# Designing an antibody Fv against a fish pyrin domain protein

The target was a pyrin domain-containing protein from the fish group Percomorphaceae, possibly just one domain of it.

Target sequence: MASVKEVLFATLEELLPEQLNTFQWYLTSDVLEGFDHIPRGRINGVSRTSTVDLLVDTYGYNGAITITVTVLLKMKLKLRAETLQKKYAEGKTNFF

Starting Fv: VH: QVQLVQSGAEVKKPGASVKVSCKGSGYDFKYYSMHWVRQAPGQRLEWIGEIRPRSGSTKYNQKFKGRVTLTVDISASTAYMELSSLRSEDTAVYYCARLEVVPFGARMIDIWGQGTLVTVSS VL: DVVMTQSPLSLPVTPGEPASISCRSSQSLEEYFGITFLNWYLQKPGQSPQLLIYGVSKRESGVPDRFSGSGSGTDFTLKISRVEAEDVGVYYCMQISQRPYTFGQGTKVEIK

The target site included an acidic loop around Glu33 and Asp36, a stretch from Val56 to Asn62, and a helical surface bearing Ile65, Thr66, Leu73, Lys74, Gln85 and Tyr88. Numbering runs sequentially along each chain, without an antibody scheme. All structures and effects on binding were computed, and none was tested experimentally. Each variant was compared with the baseline, the best design up to that point.

## 1. Aromatic residues in CDR-H1 and CDR-L1

Heavy-chain Tyr31Asn + Tyr32Phe with light-chain Phe33Tyr + Phe37Tyr was predicted to be deleterious. Neither this variant nor the starting Fv could be placed reliably on the target, so contacts offered no explanation. The starting design remained the baseline.

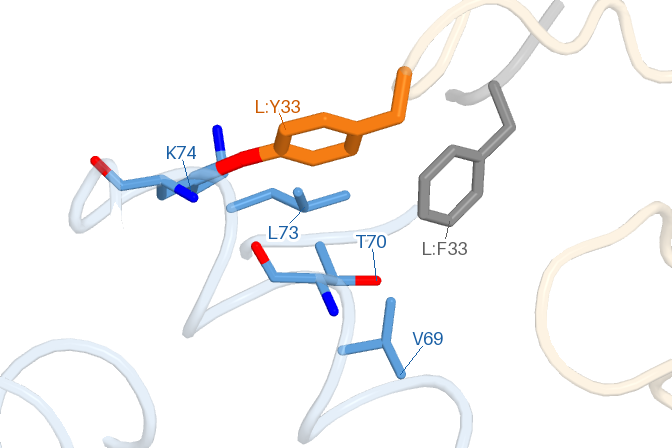
Light-chain Phe33Tyr is shown with the old side chain in gray, the new in orange, and target Val69, Thr70, Leu73 and Lys74 in blue. Throughout, dashed lines are the polar contacts of just the one model drawn; some don't hold up in repeat predictions, and the text doesn't count them.

## 2. An arginine in CDR-H3

Heavy-chain Arg107Tyr was expected to reduce affinity and was dropped. It exchanged a flexible cation for an aromatic ring, but the binding geometry stayed too uncertain to show why that mattered.

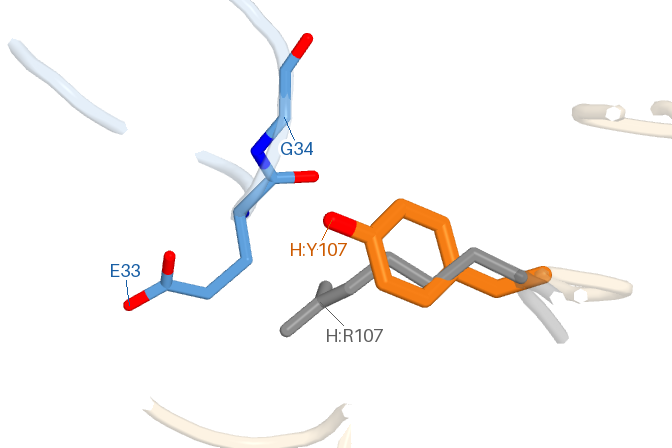
Heavy-chain Arg107Tyr appears near target Glu33 and Gly34, with the old binder overlaid on the new pose.

## 3. A tyrosine in CDR-L1

Light-chain Tyr32Glu was predicted to stabilize the complex greatly. The Fv now took up a well-defined position, with the new glutamate forming a salt bridge to target Lys74. This charge pair probably helped anchor the loop, and the variant became the baseline.

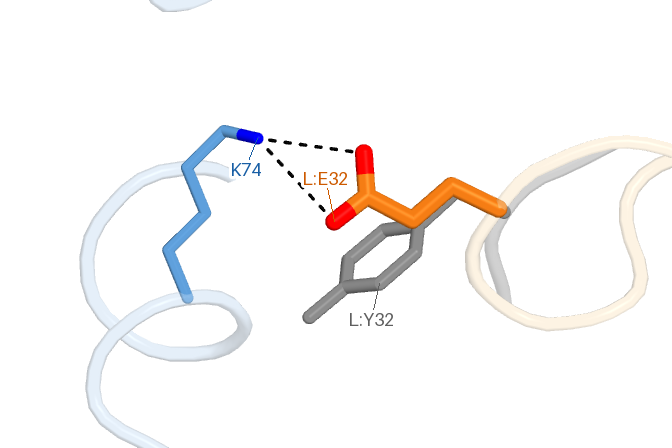
Light-chain Tyr32Glu is drawn with target Lys74, the old binder superimposed on the new pose.

## 4. A ring exchange in CDR-H1

For heavy-chain Tyr31His, a large loss of affinity was predicted. The tyrosine had lain against target Asp57 through Gly60 and hydrogen-bonded to the Asp57 backbone. With histidine, the Fv had no dependable placement, perhaps because this baseline relied on the larger ring's packing. The edit was set aside.

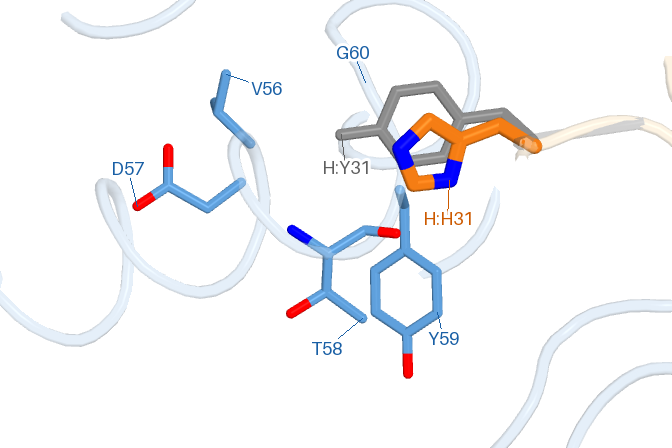
Heavy-chain Tyr31His is shown along target Val56 to Gly60, with the variant overlaid on the earlier pose.

## 5. Charged light-chain residues

Light-chain Glu32Arg + Arg99Trp was predicted to destabilize the complex severely and was rejected. Light-chain Glu32 had paired with target Lys74, and light-chain Arg99 with target Glu33. The edits removed both salt bridges, and the binding mode became uncertain. An arginine facing a lysine may also have caused repulsion, although neither edit was tested alone.

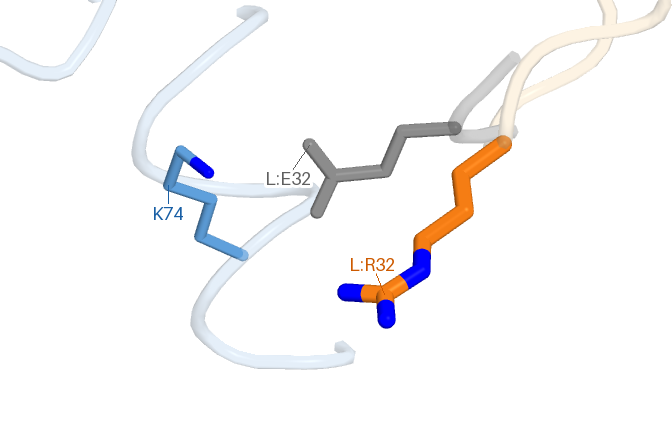
Light-chain Glu32Arg appears beside target Lys74.

## 6. A phenylalanine in CDR-H3

Heavy-chain Phe104Glu was expected to reduce affinity sharply. The ring had rested against target Val69, Leu73, Glu82 and Gln85, whereas the variant could not be positioned with confidence. In this loop arrangement, a carboxylate probably suited neither the hydrophobic neighbors nor the acidic one. The baseline stood.

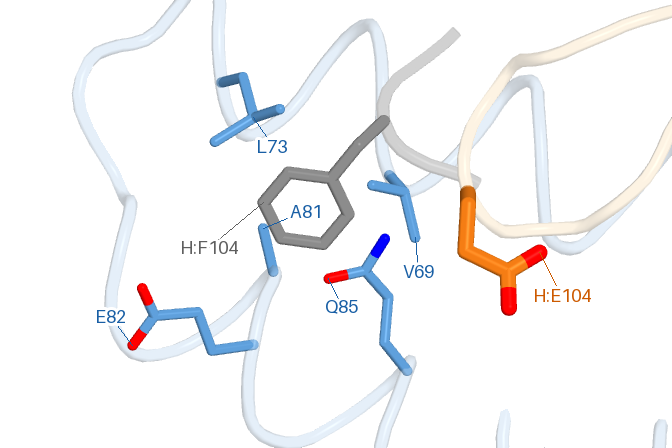
Heavy-chain Phe104Glu is drawn among target Val69, Leu73, Ala81, Glu82 and Gln85.

## 7. CDR-L1 and CDR-L3

Light-chain Phe33Met + Arg99Gln was predicted to be strongly deleterious and was discarded. The phenylalanine had contacted target Leu73 and Lys74, while the arginine had formed a salt bridge with target Glu33. Losing the ring, the charge or both could explain why no reliable binding mode remained.

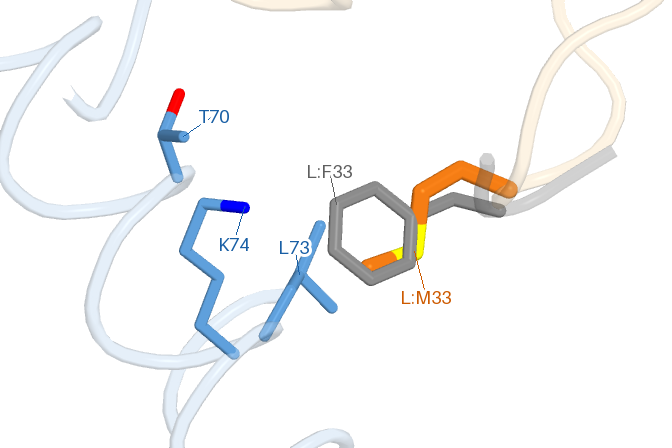
Light-chain Phe33Met is shown with target Thr70, Leu73 and Lys74.

## 8. Leucines in CDR-H3

Heavy-chain Val102Leu + Gly105Leu was expected to enhance affinity and became the baseline. Both positions made only glancing contacts: residue 102 kept target Thr66 and added Tyr88, while residue 105 traded target Leu32 for Thr66, Thr70 and Leu73.

The benefit may have come through their neighbors. Heavy-chain Pro103 now nestled against target Ile65 and Tyr88, and exchanged its packing on target Gln85 for a backbone hydrogen bond. Heavy-chain Phe104 left target Val69 and Leu73 and lay against Gln85, Tyr88 and Ala89.

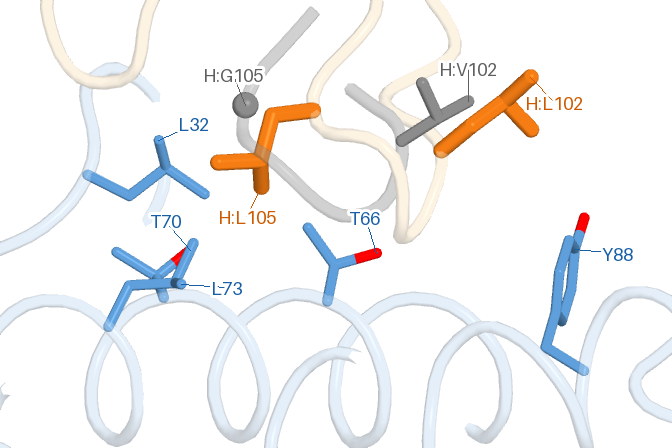
Heavy-chain Val102Leu + Gly105Leu appears with target Leu32, Thr66, Thr70, Leu73 and Tyr88.

## 9. Charges across the heavy-chain loops

Heavy-chain Tyr31Arg + Arg54Tyr + Ser55Asp + Leu105Asp was predicted to destabilize the complex and was not kept. The Fv shifted. Heavy-chain Arg31 formed a salt bridge with target Asp57 but approached the like charge of target Lys5. Heavy-chain Tyr54 offered only packing where arginine had hydrogen-bonded to the backbone of target Asp57 and Thr58.

Heavy-chain Asp55 lost the serine's hydrogen bond to target Asp36, heavy-chain Arg52 lost its salt bridge to that residue, and heavy-chain Asp105 found no lasting partner. Together, these costs apparently outweighed the gains.

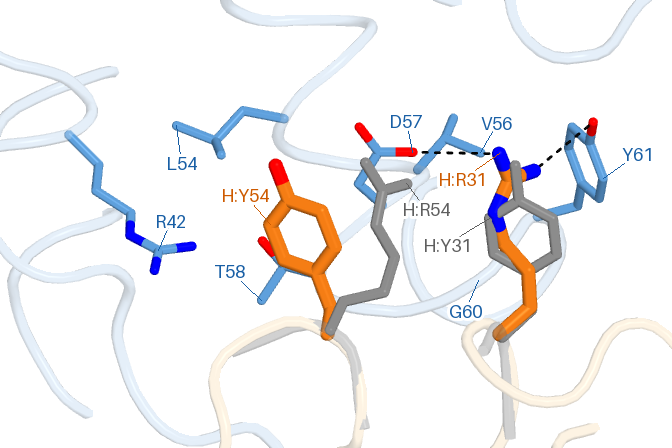
Heavy-chain Tyr31Arg + Arg54Tyr is shown near target Arg42, Leu54, Asp57, Thr58 and Tyr61, with the old binder overlaid on the new pose.

## 10. The heavy-chain loops and CDR-L3

Heavy-chain Tyr31His + Gly56Ala + Phe104Glu with light-chain Arg99Leu was predicted to be beneficial and was carried forward. Heavy-chain His31 kept the hydrogen bond to the target Asp57 backbone and packed against Tyr59 and Gly60. Heavy-chain Ala56 had no steady contact, heavy-chain Glu104 merely brushed target Gln85, and light-chain Leu99 gave up the salt bridge to target Glu33. Elsewhere, heavy-chain Arg52 gained packing against target Phe35 and Asp36, though heavy-chain Glu50 neared the like-charged target Glu33.

These contacts did not readily explain the gain. Tyr31His and Phe104Glu had each been strongly disfavored alone on an earlier baseline, so context mattered. Glutamate may have become tolerable because position 104 had already left target Val69 and Leu73.

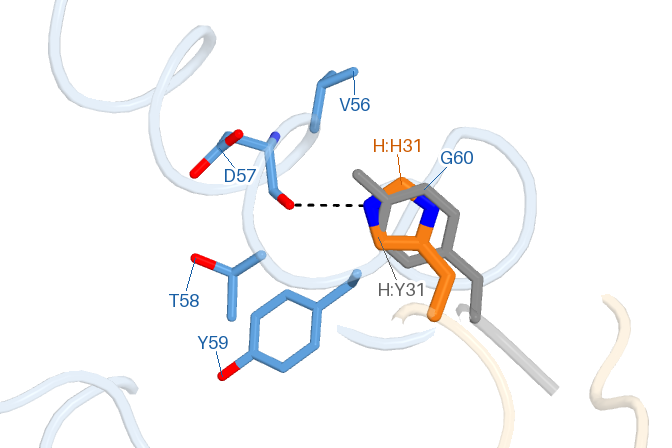
Heavy-chain Tyr31His is drawn beside target Val56 to Gly60.

## 11. CDR-H3 and CDR-L1

Enhanced affinity was expected from heavy-chain Glu100Phe with light-chain Phe37Leu, and both were retained. The new phenylalanine packed against target Asn62, replacing the glutamate's hydrogen bond. Heavy-chain Val101 gained backbone hydrogen bonds to target Asn62 and Thr66, while heavy-chain Leu102 lost its bond to Thr66 and the loop shed some packing. Light-chain position 37 made no persistent contact in either form, so a reseated CDR-H3 was a plausible but unproven cause.

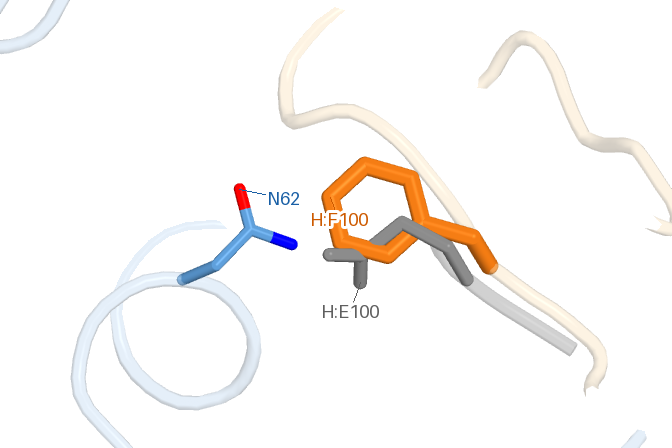
Heavy-chain Glu100Phe appears next to target Asn62.

## 12. Light-chain glutamates

Light-chain Glu30Val + Glu31Lys + Glu60Ala was predicted to stabilize the complex and became the baseline. None of these positions steadily touched the target before or after. Reduced negative charge might have suited a partly acidic site, but the contacts supplied no direct explanation.

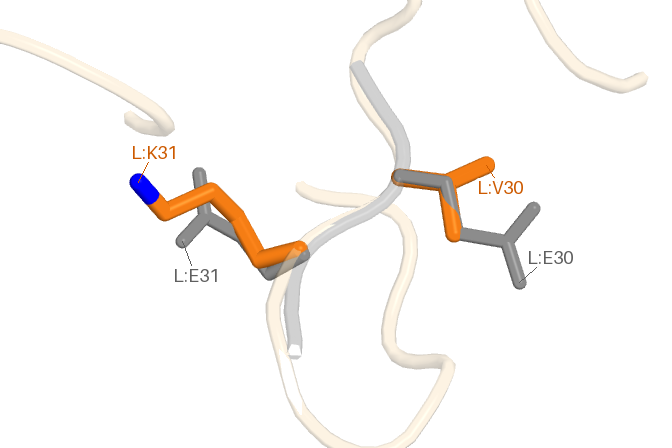
Light-chain Glu30Val + Glu31Lys is shown with no target residue close enough to draw.

## 13. Position 52 in CDR-H2

Heavy-chain Arg52Tyr was expected to reduce affinity. Arginine had formed salt bridges with target Glu33 and Asp36, packed along the loop between them and hydrogen-bonded to the Phe35 backbone. Tyrosine touched target Asp36 and bonded to the Thr58 backbone, which probably could not make up for the missing charge. Arginine stayed.

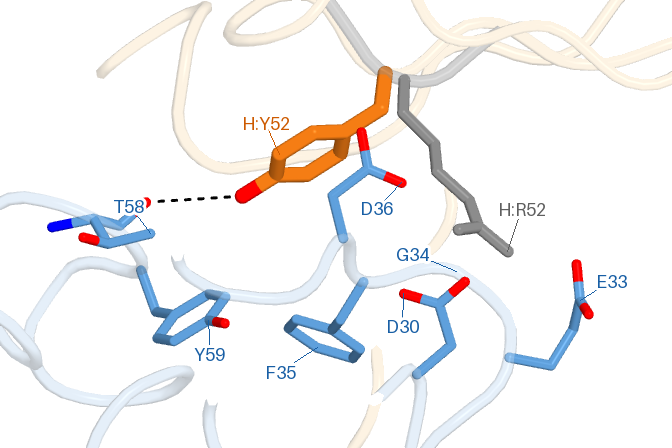
Heavy-chain Arg52Tyr is drawn with target Asp30, Glu33 to Asp36, Thr58 and Tyr59.

## 14. A phenylalanine in each chain

A deleterious effect was predicted for heavy-chain Phe100Gln with light-chain Phe33Met, leaving the baseline unchanged. Glutamine hydrogen-bonded to target Asn62 but lacked the ring's packing against Asn62 and Phe96. Methionine kept contact with target Leu73 and lost Lys74. Reduced packing at either position could have been responsible.

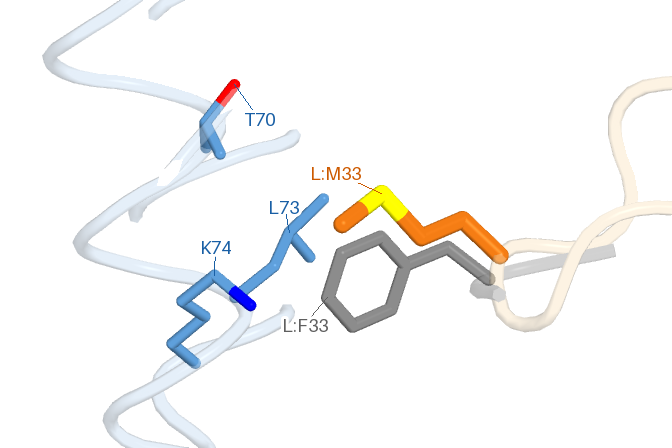
Light-chain Phe33Met appears alongside target Thr70, Leu73 and Lys74.

## 15. Position 54 in CDR-H2

Heavy-chain Arg54Ser was predicted to be roughly neutral and was not adopted. Arginine had bonded to the target Asp57 backbone and leaned on Thr58, but it also sat near the positive target Arg42. Serine made no lasting contact, so relief from repulsion may have balanced the lost interactions.

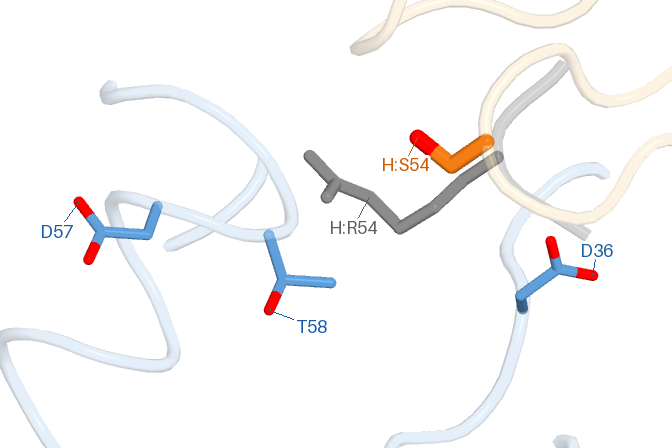
Heavy-chain Arg54Ser is shown with target Asp36, Asp57 and Thr58.

## 16. Position 100 in CDR-H3

Heavy-chain Phe100Asn was predicted to destabilize the complex and was rejected. Asparagine only grazed target Asn62 and did not reach Phe96, and heavy-chain Ser33 and Arg52 lost packing against the target's acidic loop. Along with variants 11 and 14, this suggested that a large ring suited the position better than a polar side chain.

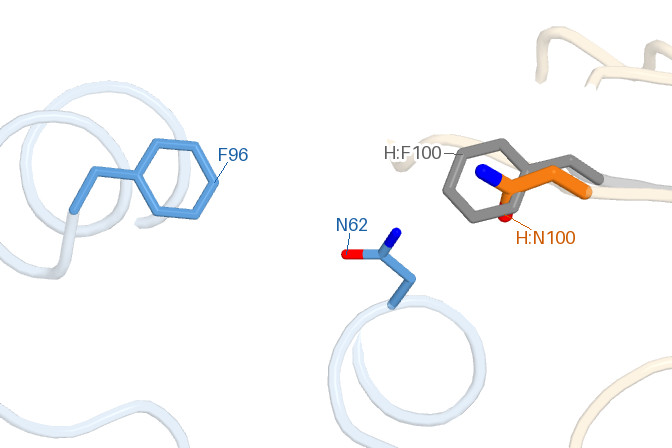
Heavy-chain Phe100Asn is drawn with target Asn62 and Phe96.

## The resulting design and its lessons

Variant 12 was the best overall and was predicted to bind far better than the starting Fv. It combined the edits of variants 3, 8, 10, 11 and 12.

Final Fv: VH: QVQLVQSGAEVKKPGASVKVSCKGSGYDFKHYSMHWVRQAPGQRLEWIGEIRPRSASTKYNQKFKGRVTLTVDISASTAYMELSSLRSEDTAVYYCARLFVLPELARMIDIWGQGTLVTVSS VL: DVVMTQSPLSLPVTPGEPASISCRSSQSLVKEFGITLLNWYLQKPGQSPQLLIYGVSKRASGVPDRFSGSGSGTDFTLKISRVEAEDVGVYYCMQISQLPYTFGQGTKVEIK

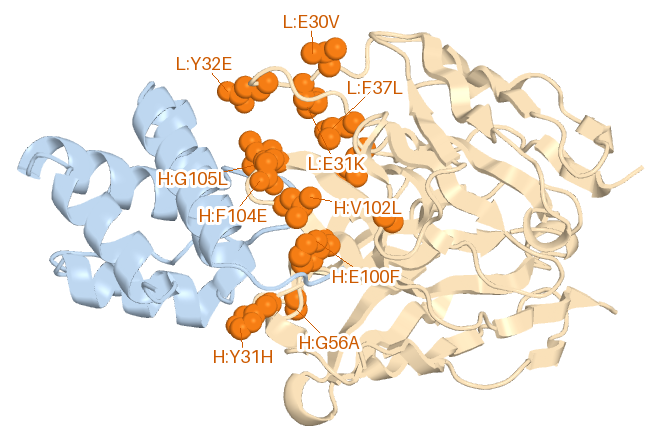
The whole final complex shows the target in pale blue, the binder in pale orange, and side chains that differ from the start as orange spheres.

The predictions favored complementary charges: an acid at light-chain 32 facing target Lys74, and an arginine at heavy-chain 52 spanning target Glu33 and Asp36. They also favored phenylalanine at heavy-chain 100, against target Asn62 and Phe96, and probably at light-chain 33, against target Leu73 and Lys74, though that position was never edited alone.

In the modeled interface, heavy-chain Val101 and Pro103 supplied nonpolar packing and backbone hydrogen bonds along the target helices. Heavy-chain 31 suited a ring able to bond to the target Asp57 backbone, with histidine favored only alongside other edits.

The models argued against removing the key charge pairs, placing a polar residue at heavy-chain 100 or, less certainly, bringing like charges together. They also warned against judging an edit apart from its context, since glutamate at heavy-chain 104 was tolerated only after its surroundings had changed.